The target is the SPOR domain-containing protein from Bacteroidota, and the binder is a nanobody; residues are numbered sequentially along each chain shown.

Target sequence: MAKIAVKTYKEAVEATPDVKNCFQAGLSGLGTNSTKVNAVNTRLFNGSVNIDLCTATKYANENRWDYSFGYNDKAYFIEVHPANTSEVDVVIKKLQWLKNWLSSQAPELNKIKAQTPYYWIQSGKGAILPGSNQARKVAQAGIKPMPSLRLS

Starting binder sequence: QVQLVESGGGLVQAGGSLRLSCAASGNISGFILFGWYRQTPGSQRELVATILMVNGKAAGNTNYVDSVKGRFTISGDNAKNTVYLQMSSLKPEDTAVYYCNLRAQAPGRPRYYNYWGQGTQVTVSS

Predicted complex (target, then binder):
């Protein structure tokens, strides 16, 4: 069996045809949403990609995910989205799109994803109604919304 | 803000070629999606082609409507915020007003600024 080499975040992005030309240094791919992601050691950020815009030409009518970034050579995937109860179904559809896209079109990014790679960062003060069917969907999907993400 | 200026339209015989240009003025950074759309009287604007520009450079991510694949090519000028549509093997059904569109990341809602040019007429005679 041939040994499978582990790629850096930048190499994994560049090996993914849909996003290969979209690598940005640090958190620049998140634009103004870069302030929603922080870390204990910011030197460990490996770069970022605006997945939504970068894949918009090929997947115009699909529920595309927002962003990816690298931290400590692992891939993370974040969605910045309002956290009202009515938004849960849309975010779940975006997560399903992302998982399908990773497995079919971005295998090198998929190989280096973190142990907990998917995050919903809320873009407002909304909250999901406790005990609702939507709260159950979020729990089953493992993506409880949070106001910001800080990496250790 | 951002202004879009189209040029290159005109009258051409079927089978001929035209090159449309769209220059964006203003400070545009980050991720920018350029598009060409076309419209005939009484119809909605229809997508023709898109190209992704990253930090003023063409990223190579392109998309085309099926009716123009193989005949039209969208490209960007890496030194300028300018996008081109090279149209060849033109047909009378390509006759339309062609509009440049730019989507740029915005800090609020909507999540993207959406800019349109004034349009340039393309007329393909038989």
């Amino acid at each position: 069996m041939a040994k499978i080499a582990v790629k850096t975040y930048k190499e994994a992005v560049e090996a993914t045809p849909d996003v290969k030309n979209c690598f940005q240094a640090g958190l620049s791919g998140l634009g103004t949403n870069s302030t929603k992601v922080n870390a204990v050691n910011t030197r460990l950020f490996n770069g970022s990609v605006n997945i939504d815009l970068c894949t918009a030409t090929k997947y115009a009518n699909e529920n595309r995910w927002d962003y990816s970034f690298g931290y400590n050579d692992k891939a993370y995937f974040i969605e910045v989205h309002p956290a009202n109860t009515s938004e849960v179904d849309v975010v779940i559809k975006k997560l399903q799109w992302l998982k399908n896209w990773l497995s079919s079109q971005a295998p090198e990014l998929n190989k280096i994803k973190a142990q907990t790679p998917y995050y919903w960062i809320q873009s407002g003060k909304g909250a999901i109604l406790p005990g609702s069917n939507q709260a159950r969907k979020v729990a089953q999907a493992g993506i409880k919304p949070m106001p910001s993400l800080r990496l250790s | 803000q951002v202004q879009l200026v189209e040029s290159g339209g005109g009258l051409v015989q079927a089978g001929g070629s035209l090159r449309l240009s769209c220059a964006a003025s203003g400070n545009i950074s980050g991720f920018i999606l350029f598009g060409w759309y076309r419209q005939t009287p009484g119809s909605q604007r229809e997508l023709v082609a898109t190209i992704l520009m990253v930090n003023g450079k063409a990223a190579g991510n392109t998309n085309y409507v099926d009716s123009v694949k193989g005949r039209f090519t969208i490209s960007g000028d890496n030194a300028k915020n300018t996008v081109y549509l090279q149209m060849s093997s033109l047909k009378p059904e390509d006759t339309a007003v062609y509009y440049c569109n730019l989507r740029a990341q915005a800090p609020g809602r909507p999540r993207y600024y959406n800019y349109w040019g004034q349009g340039t007429q393309v007329t393909v005679s038989s």

Every structure and every binding outcome described here was computed from modelled complexes of the two chains; none was measured.

Trial 1 combined three edits to the starting nanobody, F31M and L33G in CDR1 and I51M in CDR2. The variant came out far behind the parent in the prediction, so the starting design remained the parent. In that design, binder F31 packed against target C22, Q24, G29, N50 and L53, while binder L33 sat only at the edge of target L53, A56 and T57, and binder I51 had no steady contact. The variant gave no reliable pose, so its new contacts cannot be read. Replacing leucine with glycine removes a whole hydrophobic side chain, which may have contributed, but the three edits were not separated.

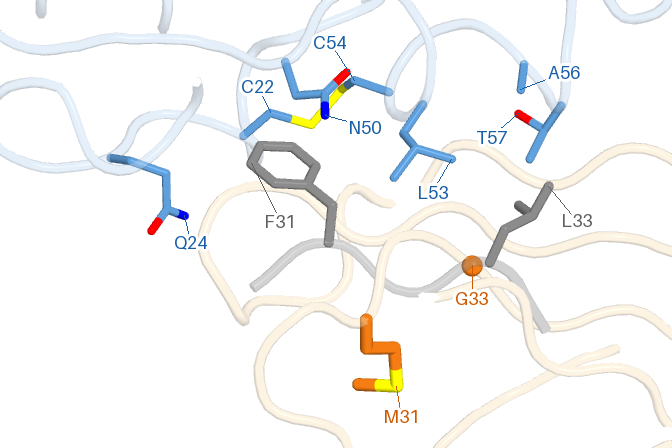
Close-up of F31M and L33G, laid onto the earlier design's pose, with the old side chains gray, the new ones orange and target residues C22, Q24, N50, L53, C54, A56 and T57 blue. Here and below, any dashes link polar atoms that lie close in one sampled model; the text goes by what most predictions agree on, which may be fewer bonds.

Trial 2 tested a single CDR3 edit, R103Y. It came out ahead in the prediction and became the parent. Binder R103 had made no steady contact with the target, whereas Y103 packed on target L53, a helix residue. Nearby, binder Q105 exchanged its hydrogen bonds to target N50 and Y67 for hydrogen bonds to the side chain and backbone of target T32, and also packed on T32. Binder R109 lost its packing on target P82. A likely reason for the gain is that an aromatic ring suits hydrophobic L53 better than a charged arginine does.

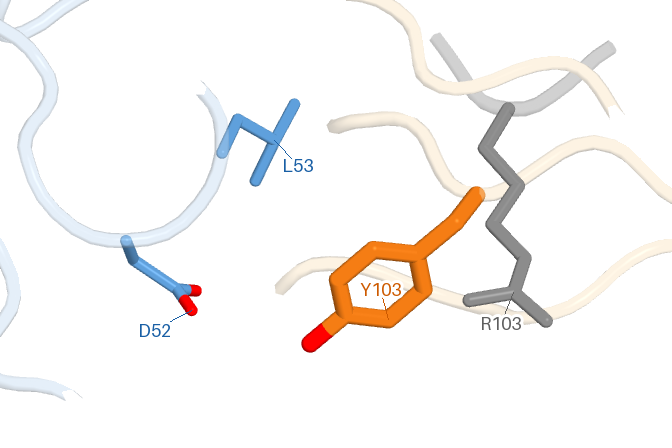
Close-up of R103Y with target residues D52 and L53.

Trial 3 brought together F31L and I32L in CDR1 and L52W in CDR2. The modelled interaction became far weaker, and the parent was kept. Before the edits, binder F31 packed on target C22, Q24, N50 and L53, binder I32 lay at the margin of L53, and binder L52 packed on L53 and C54. Again the model settled on no trustworthy pose, so what the new side chains did is unknown. Tryptophan is much bulkier than leucine and may not have fitted at position 52, though the edits to its neighbours could equally be responsible.

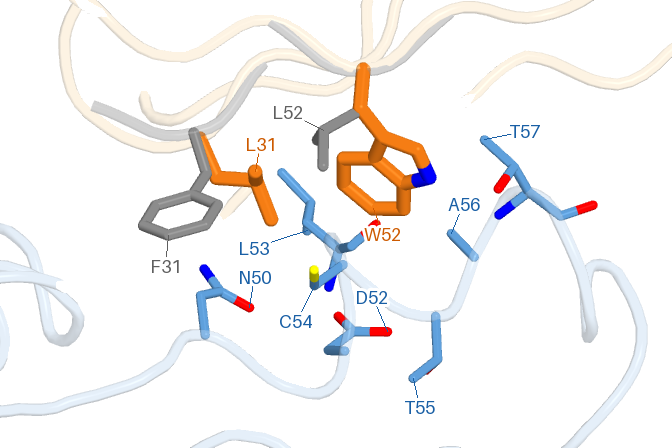
Close-up of L52W and F31L, laid onto the earlier design's pose, with target residues N50, D52, L53, C54, T55, A56 and T57.

Trial 4 paired I32N in CDR1 with V54I in CDR2. This variant came out far ahead in the prediction and was carried forward as the parent. Residue 32 of the binder touched target L53 only lightly both before and after, despite its change from a hydrophobic to a polar side chain. At position 54, valine had only brushed target Q24, while isoleucine packed on target C22. The slightly larger hydrophobic side chain may therefore account for part of the gain, but the contribution of N32 was not isolated.

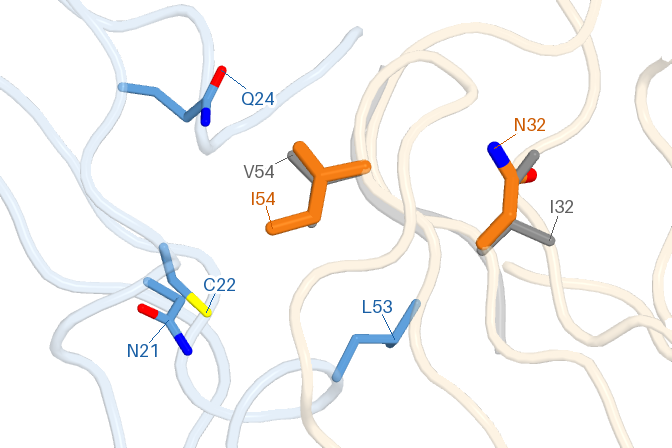
Close-up of V54I and I32N with target residues N21, C22, Q24 and L53.

Trial 5 rewrote three neighbouring CDR3 positions with R109E, P110D and R111M. The modelled interaction got stronger, and the variant became the parent. The backbone of binder residue 109 kept its hydrogen bond to target T32, and the backbone of residue 110 kept its bond to target N33. The new D110 side chain added a salt bridge with target K36, as well as a hydrogen bond to and packing on target S123. Binder M111 packed on target P82, which R111 had only grazed. The clearest candidate for the gain is the pairing of a negative aspartate with a positive lysine, although all three edits arrived together.

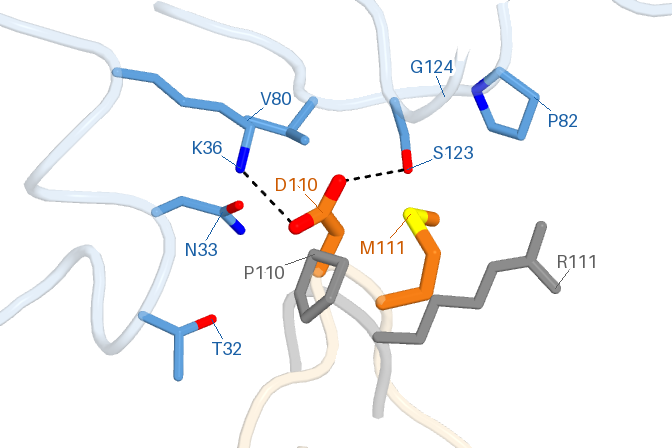
Close-up of P110D and R111M with target residues T32, N33, K36, V80, P82, S123 and G124.

Trial 6 joined S29Q in CDR1 to A106L in CDR3. The prediction put it level with the parent, which stayed in place. Binder residue 29 had no steady target contact as either serine or glutamine. Binder A106 had none either, and L106 came only lightly against target T32. With so little of either side chain at the interface, a negligible effect is unsurprising.

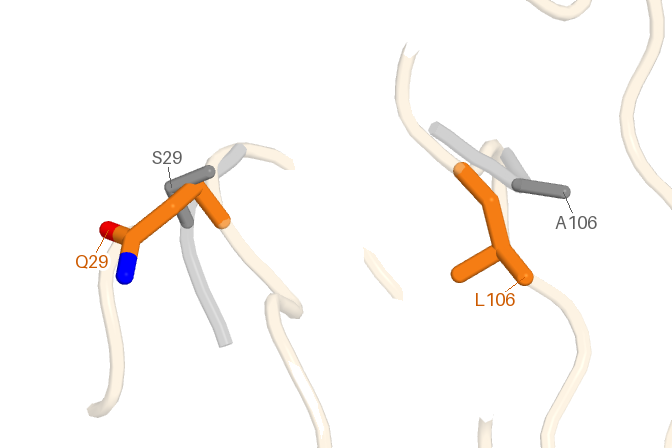
Close-up of A106L and S29Q, with no target residue close enough to be drawn.

Trial 7 combined G30I in CDR1 with I54V in CDR2. It came out far behind in the prediction, and the parent was retained. Binder I30 gained packing on target Q24 and S28, where glycine had offered nothing steady. In contrast, the packing of binder I54 on target C22 shrank to light touches by V54 on N21, C22 and Q24. Binder F31 shifted to pack additionally on target G29 and C54, while D110 lost its contacts with S123 and M111 lost P82. The smaller valine may have filled the surface near C22 less well, but this trial alone could not separate the two edits.

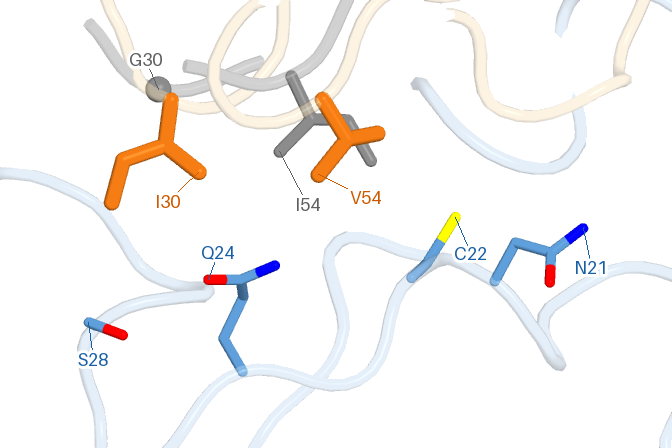
Close-up of I54V and G30I with target residues N21, C22, Q24 and S28.

Trial 8 paired S29Q in CDR1 with Y112K in CDR3. The outcome was essentially unchanged, and the parent was not replaced. Binder Y112 had formed a hydrogen bond to target N50 and packed on L53. Binder K112 packed on D52, L53 and Y67, formed salt bridges with D52 and D66, and made a hydrogen bond to Y67. Meanwhile, binder Q105 lost its packing on target T32 and its hydrogen bond to that residue's backbone. New charge pairing may have roughly offset what was lost; Q29 still had no steady contact.

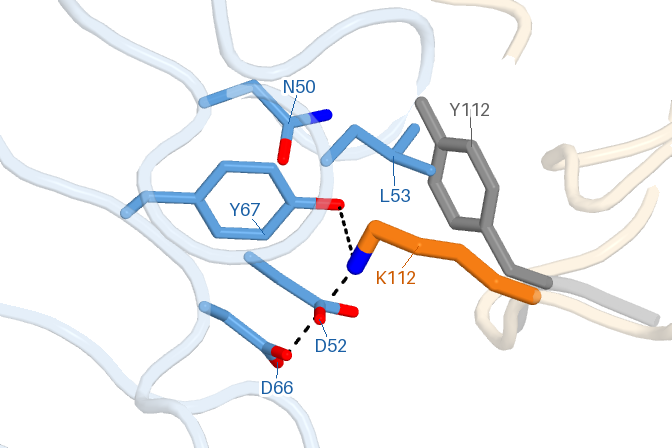
Close-up of Y112K with target residues N50, D52, L53, D66 and Y67.

Trial 9 examined Y112K alone. It, too, was predicted to bind about as well as the parent, which remained in use. The lysine again exchanged the tyrosine's hydrogen bond to target N50 for salt bridges with D52 and D66, while packing on D52, L53 and Y67. Binder Y103 also came to pack on D52, and binder Q105 again gave up the same T32 contacts. The single edit supports the idea that lysine's charge can compensate for losing tyrosine here, without offering a net advantage.

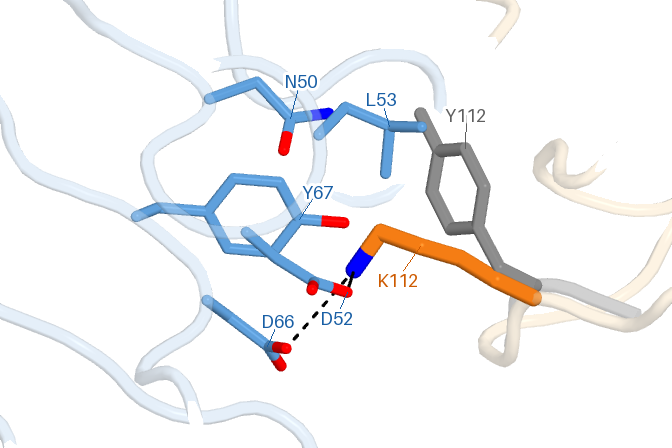
Close-up of Y112K as a single edit, with target residues N50, D52, L53, D66 and Y67.

Trial 10 put S29Q, G30I and Y112K into one variant. The prediction showed no real difference, so the parent stood. Binder Q29 only skimmed target T32, I30 packed on S28, and K112 packed on D52 and L53 while forming salt bridges with D52 and D66. Binder D110 gained packing on target V80. Against this, Q105 lost its packing on T32 and its bond to the T32 backbone, and the backbone of E109 lost its hydrogen bond to T32. The gains and losses may have balanced, but the contacts do not show how much each edit contributed.

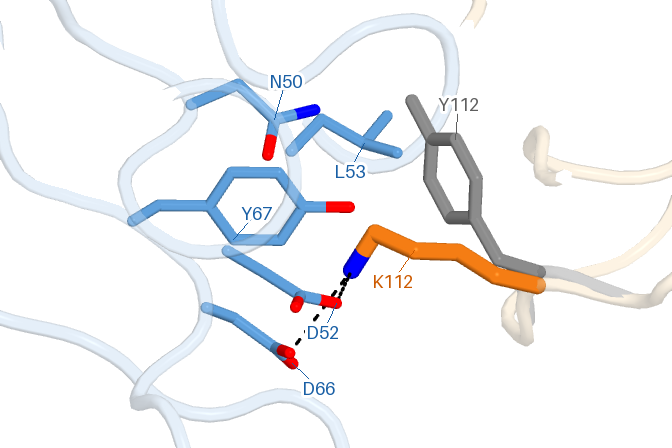
Close-up of Y112K in the triple variant, with target residues N50, D52, L53, D66 and Y67.

Trial 11 isolated G30I in CDR1. The variant fell behind in the prediction, and the parent was kept. Glycine had made no steady contact, while isoleucine packed on target S28. An added contact thus accompanied a weaker modelled interaction. One possible reason is that a greasy side chain gains little beside a small polar serine, but the contacts do not settle the matter.

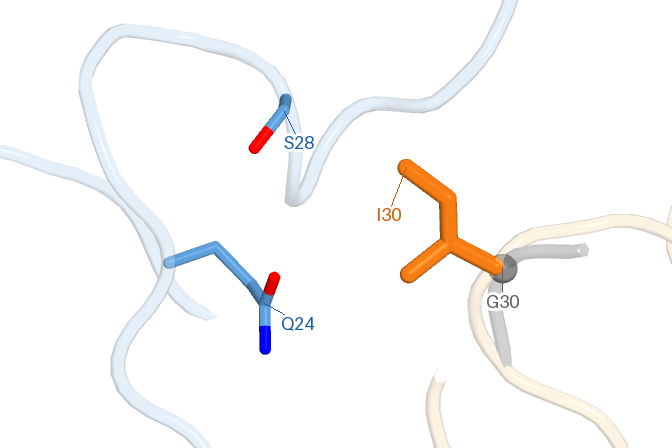
Close-up of G30I with target residues Q24 and S28.

Trial 12 tested S29Q in CDR1 together with N114D in CDR3. It finished about even with the parent, which was left unchanged. Neither binder position made a steady target contact before or after the edits. Even the change from neutral asparagine to negative aspartate had no visible partner, which fits the flat result.

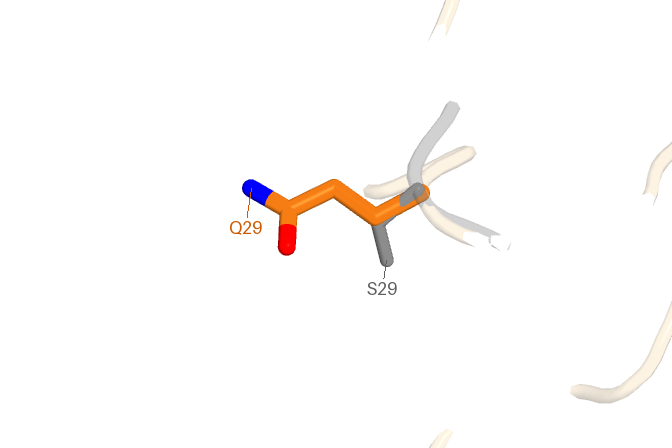
Close-up of S29Q, with no target residue close enough to be drawn.

Trial 13 combined L33I in CDR1 with Y103R and M111Y in CDR3. The modelled interaction weakened greatly, and the parent was retained. Binder I33 packed on target L53 and A56, a firmer contact than L33 had made. Elsewhere the changes were losses: R103 only grazed L53, where Y103 had packed, and Y111 lacked the packing on P82 that M111 had provided. Binder D110 also lost its backbone hydrogen bond to target N33 and its packing on S123. Loss of the aromatic ring at 103 is a plausible contributor, though not an isolated one.

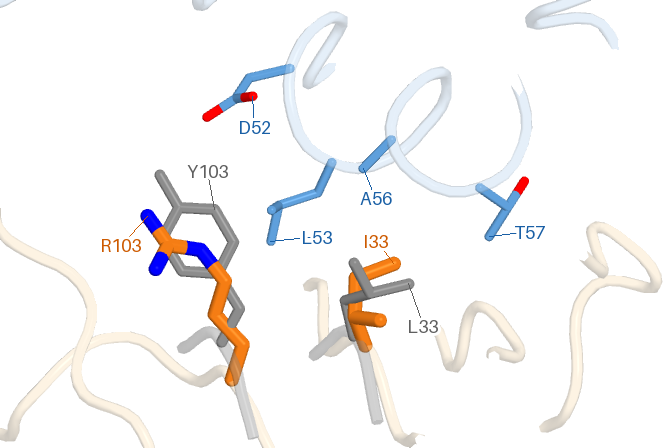
Close-up of L33I and Y103R with target residues D52, L53, A56 and T57.

Trial 14 changed one CDR3 residue, Y112L. It came out far behind in the prediction, leaving the parent in place. Leucine kept the packing on target L53 but lost tyrosine's hydrogen bond to N50. Contacts also shifted in the other loops: binder F31 and I54 both left C22, and L52 left C54, while F31 gained G29, L33 gained L53 and N61 gained N21. Leucine has no polar group with which to replace the lost bond, which probably explains part of the drop.

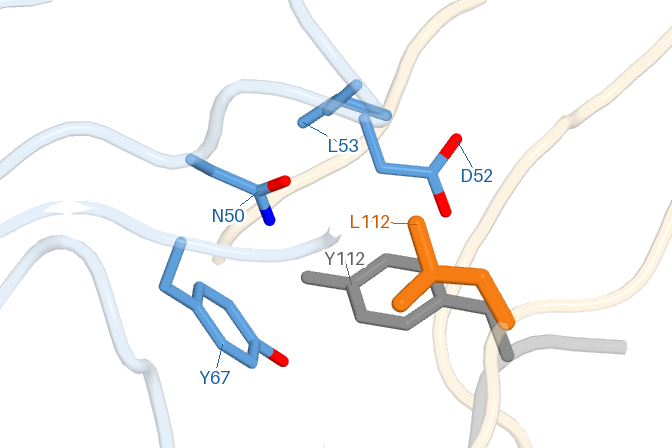
Close-up of Y112L with target residues N50, D52, L53 and Y67.

Trial 15 introduced D110S and M111I in CDR3. The modelled interaction got weaker, and the parent was not displaced. The backbone of binder residue 110 still bonded to target N33, but S110 had neither the salt bridge with K36 nor the contacts with S123 that D110 had made. Binder I111 lost the packing on P82. Serine is uncharged and cannot pair with lysine in the same way, a likely part of the cause, although the edit at 111 may also have mattered.

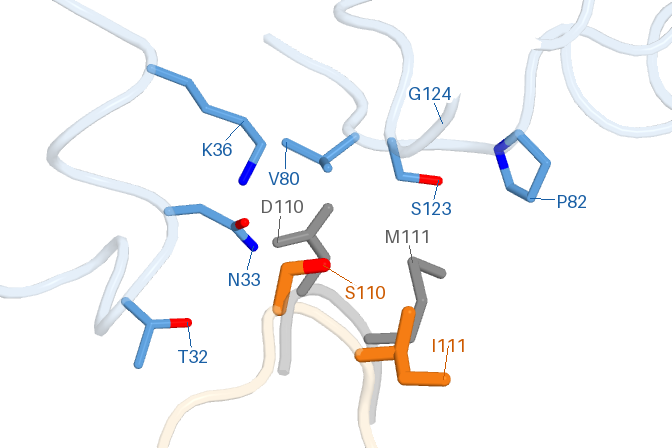
Close-up of D110S and M111I with target residues T32, N33, K36, V80, P82, S123 and G124.

Trial 16 paired F31S in CDR1 with T50Q in CDR2. The variant came out ahead in the prediction and became the parent. Binder F31 had packed on target C22, Q24, N50 and L53, whereas S31 only touched Q24 and L53 lightly. Binder Q50 formed a hydrogen bond to target T57, which T50 had merely brushed. Binder I54 added packing on Q24 and Y103 added packing on D52, but N61 lost its bond to the C54 backbone and its packing on T57. The longer, polar glutamine may have helped by reaching T57; why losing the phenylalanine was tolerated is not clear from the contacts.

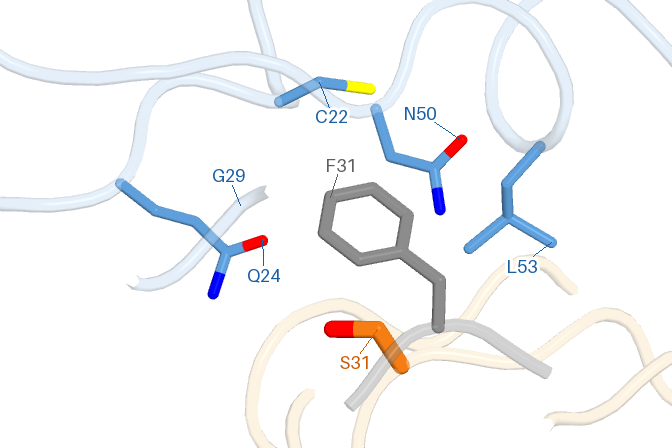
Close-up of F31S with target residues C22, Q24, G29, N50 and L53.

Trial 17 combined Q50N in CDR2 with Y103I in CDR3. It came out far behind in the prediction, and the parent was kept. Binder N50 preserved the hydrogen bond to target T57. Binder Y103 had packed on D52 and L53 and hydrogen-bonded to D52; I103 retained only the packing on L53. Gains by binder S31, a hydrogen bond to Q24, and by L33, packing on L53, did not rescue the result. Isoleucine cannot form tyrosine's side-chain hydrogen bond, which may explain much of the loss.

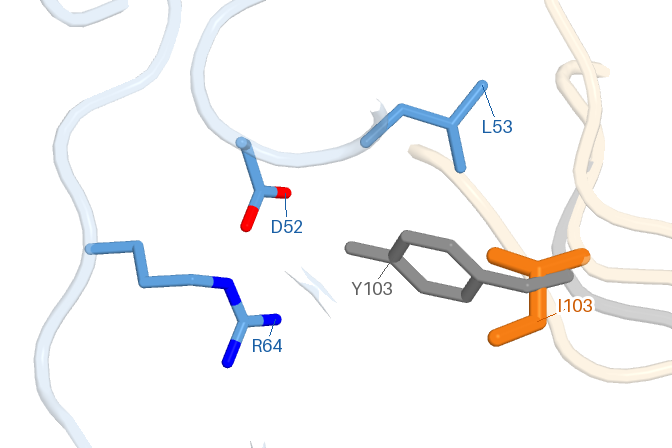
Close-up of Y103I with target residues D52, L53 and R64.

Trial 18 tested A59H in CDR2 with D110G in CDR3. The variant fell behind in the prediction, so the parent remained. Binder residue 59 touched target N21 only lightly as either alanine or histidine. At position 110, the backbone bond to N33 survived, but glycine lost the salt bridge with K36 and the contacts with S123. Binder Y103 gained packing on A56. Removing the charged side chain is the likelier source of the weakening, though A59H was not tested alone.

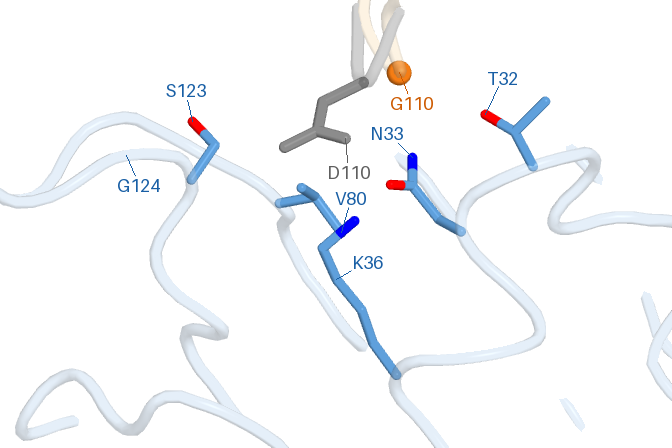
Close-up of D110G with target residues T32, N33, K36, V80, S123 and G124.

The best design overall was the one from trial 16, which came out far ahead of the starting nanobody in the prediction. It carries F31S, I32N, T50Q, V54I, R103Y, R109E, P110D and R111M.

Final binder sequence: QVQLVESGGGLVQAGGSLRLSCAASGNISGSNLFGWYRQTPGSQRELVAQILMINGKAAGNTNYVDSVKGRFTISGDNAKNTVYLQMSSLKPEDTAVYYCNLYAQAPGEDMYYNYWGQGTQVTVSS

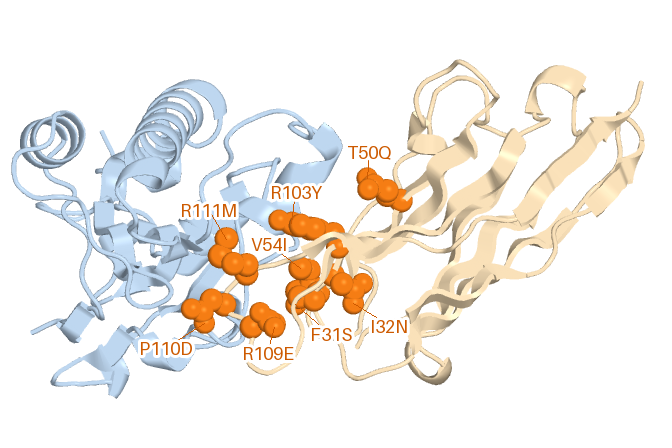
The whole final complex, with the target pale blue, the binder pale orange and the side chains that differ from the start shown as orange spheres.

Taken together, the predictions favor a binder that covers the target's hydrophobic L53 and C54 while satisfying the polar and charged residues around them. At binder position 103, they favor tyrosine, which can pack on L53 and hydrogen-bond to D52; arginine and isoleucine did worse, though after the first replacement they were tested only alongside other edits. Position 112 needs a side chain that offers more than hydrophobic packing: tyrosine and lysine performed alike, while leucine was much weaker.

Position 110 favors aspartate, whose negative charge can pair with target K36 and whose side chain also reaches S123. Serine and glycine both lost those contacts and came out behind, each with a second edit present. In CDR2, isoleucine at 54 appears preferable to valine for packing near C22, and leucine at 52 covers L53 and C54. A polar side chain at 50 can reach T57, but glutamine's own share of the gain remains uncertain. Binder Q105 adds contacts with T32, yet the lysine variants at 112 held level after losing some of them.

The predictions advise against isoleucine at position 30, which was weaker alone even though it was neutral in one combination. Position 29 seems to matter little, as its glutamine variants never moved the outcome. Position 31 does not strictly require an aromatic residue, since serine was accepted alongside T50Q. More broadly, an extra contact was no guarantee of a stronger modelled interaction; matching charge, polarity and size to the target's residues was the more useful guide.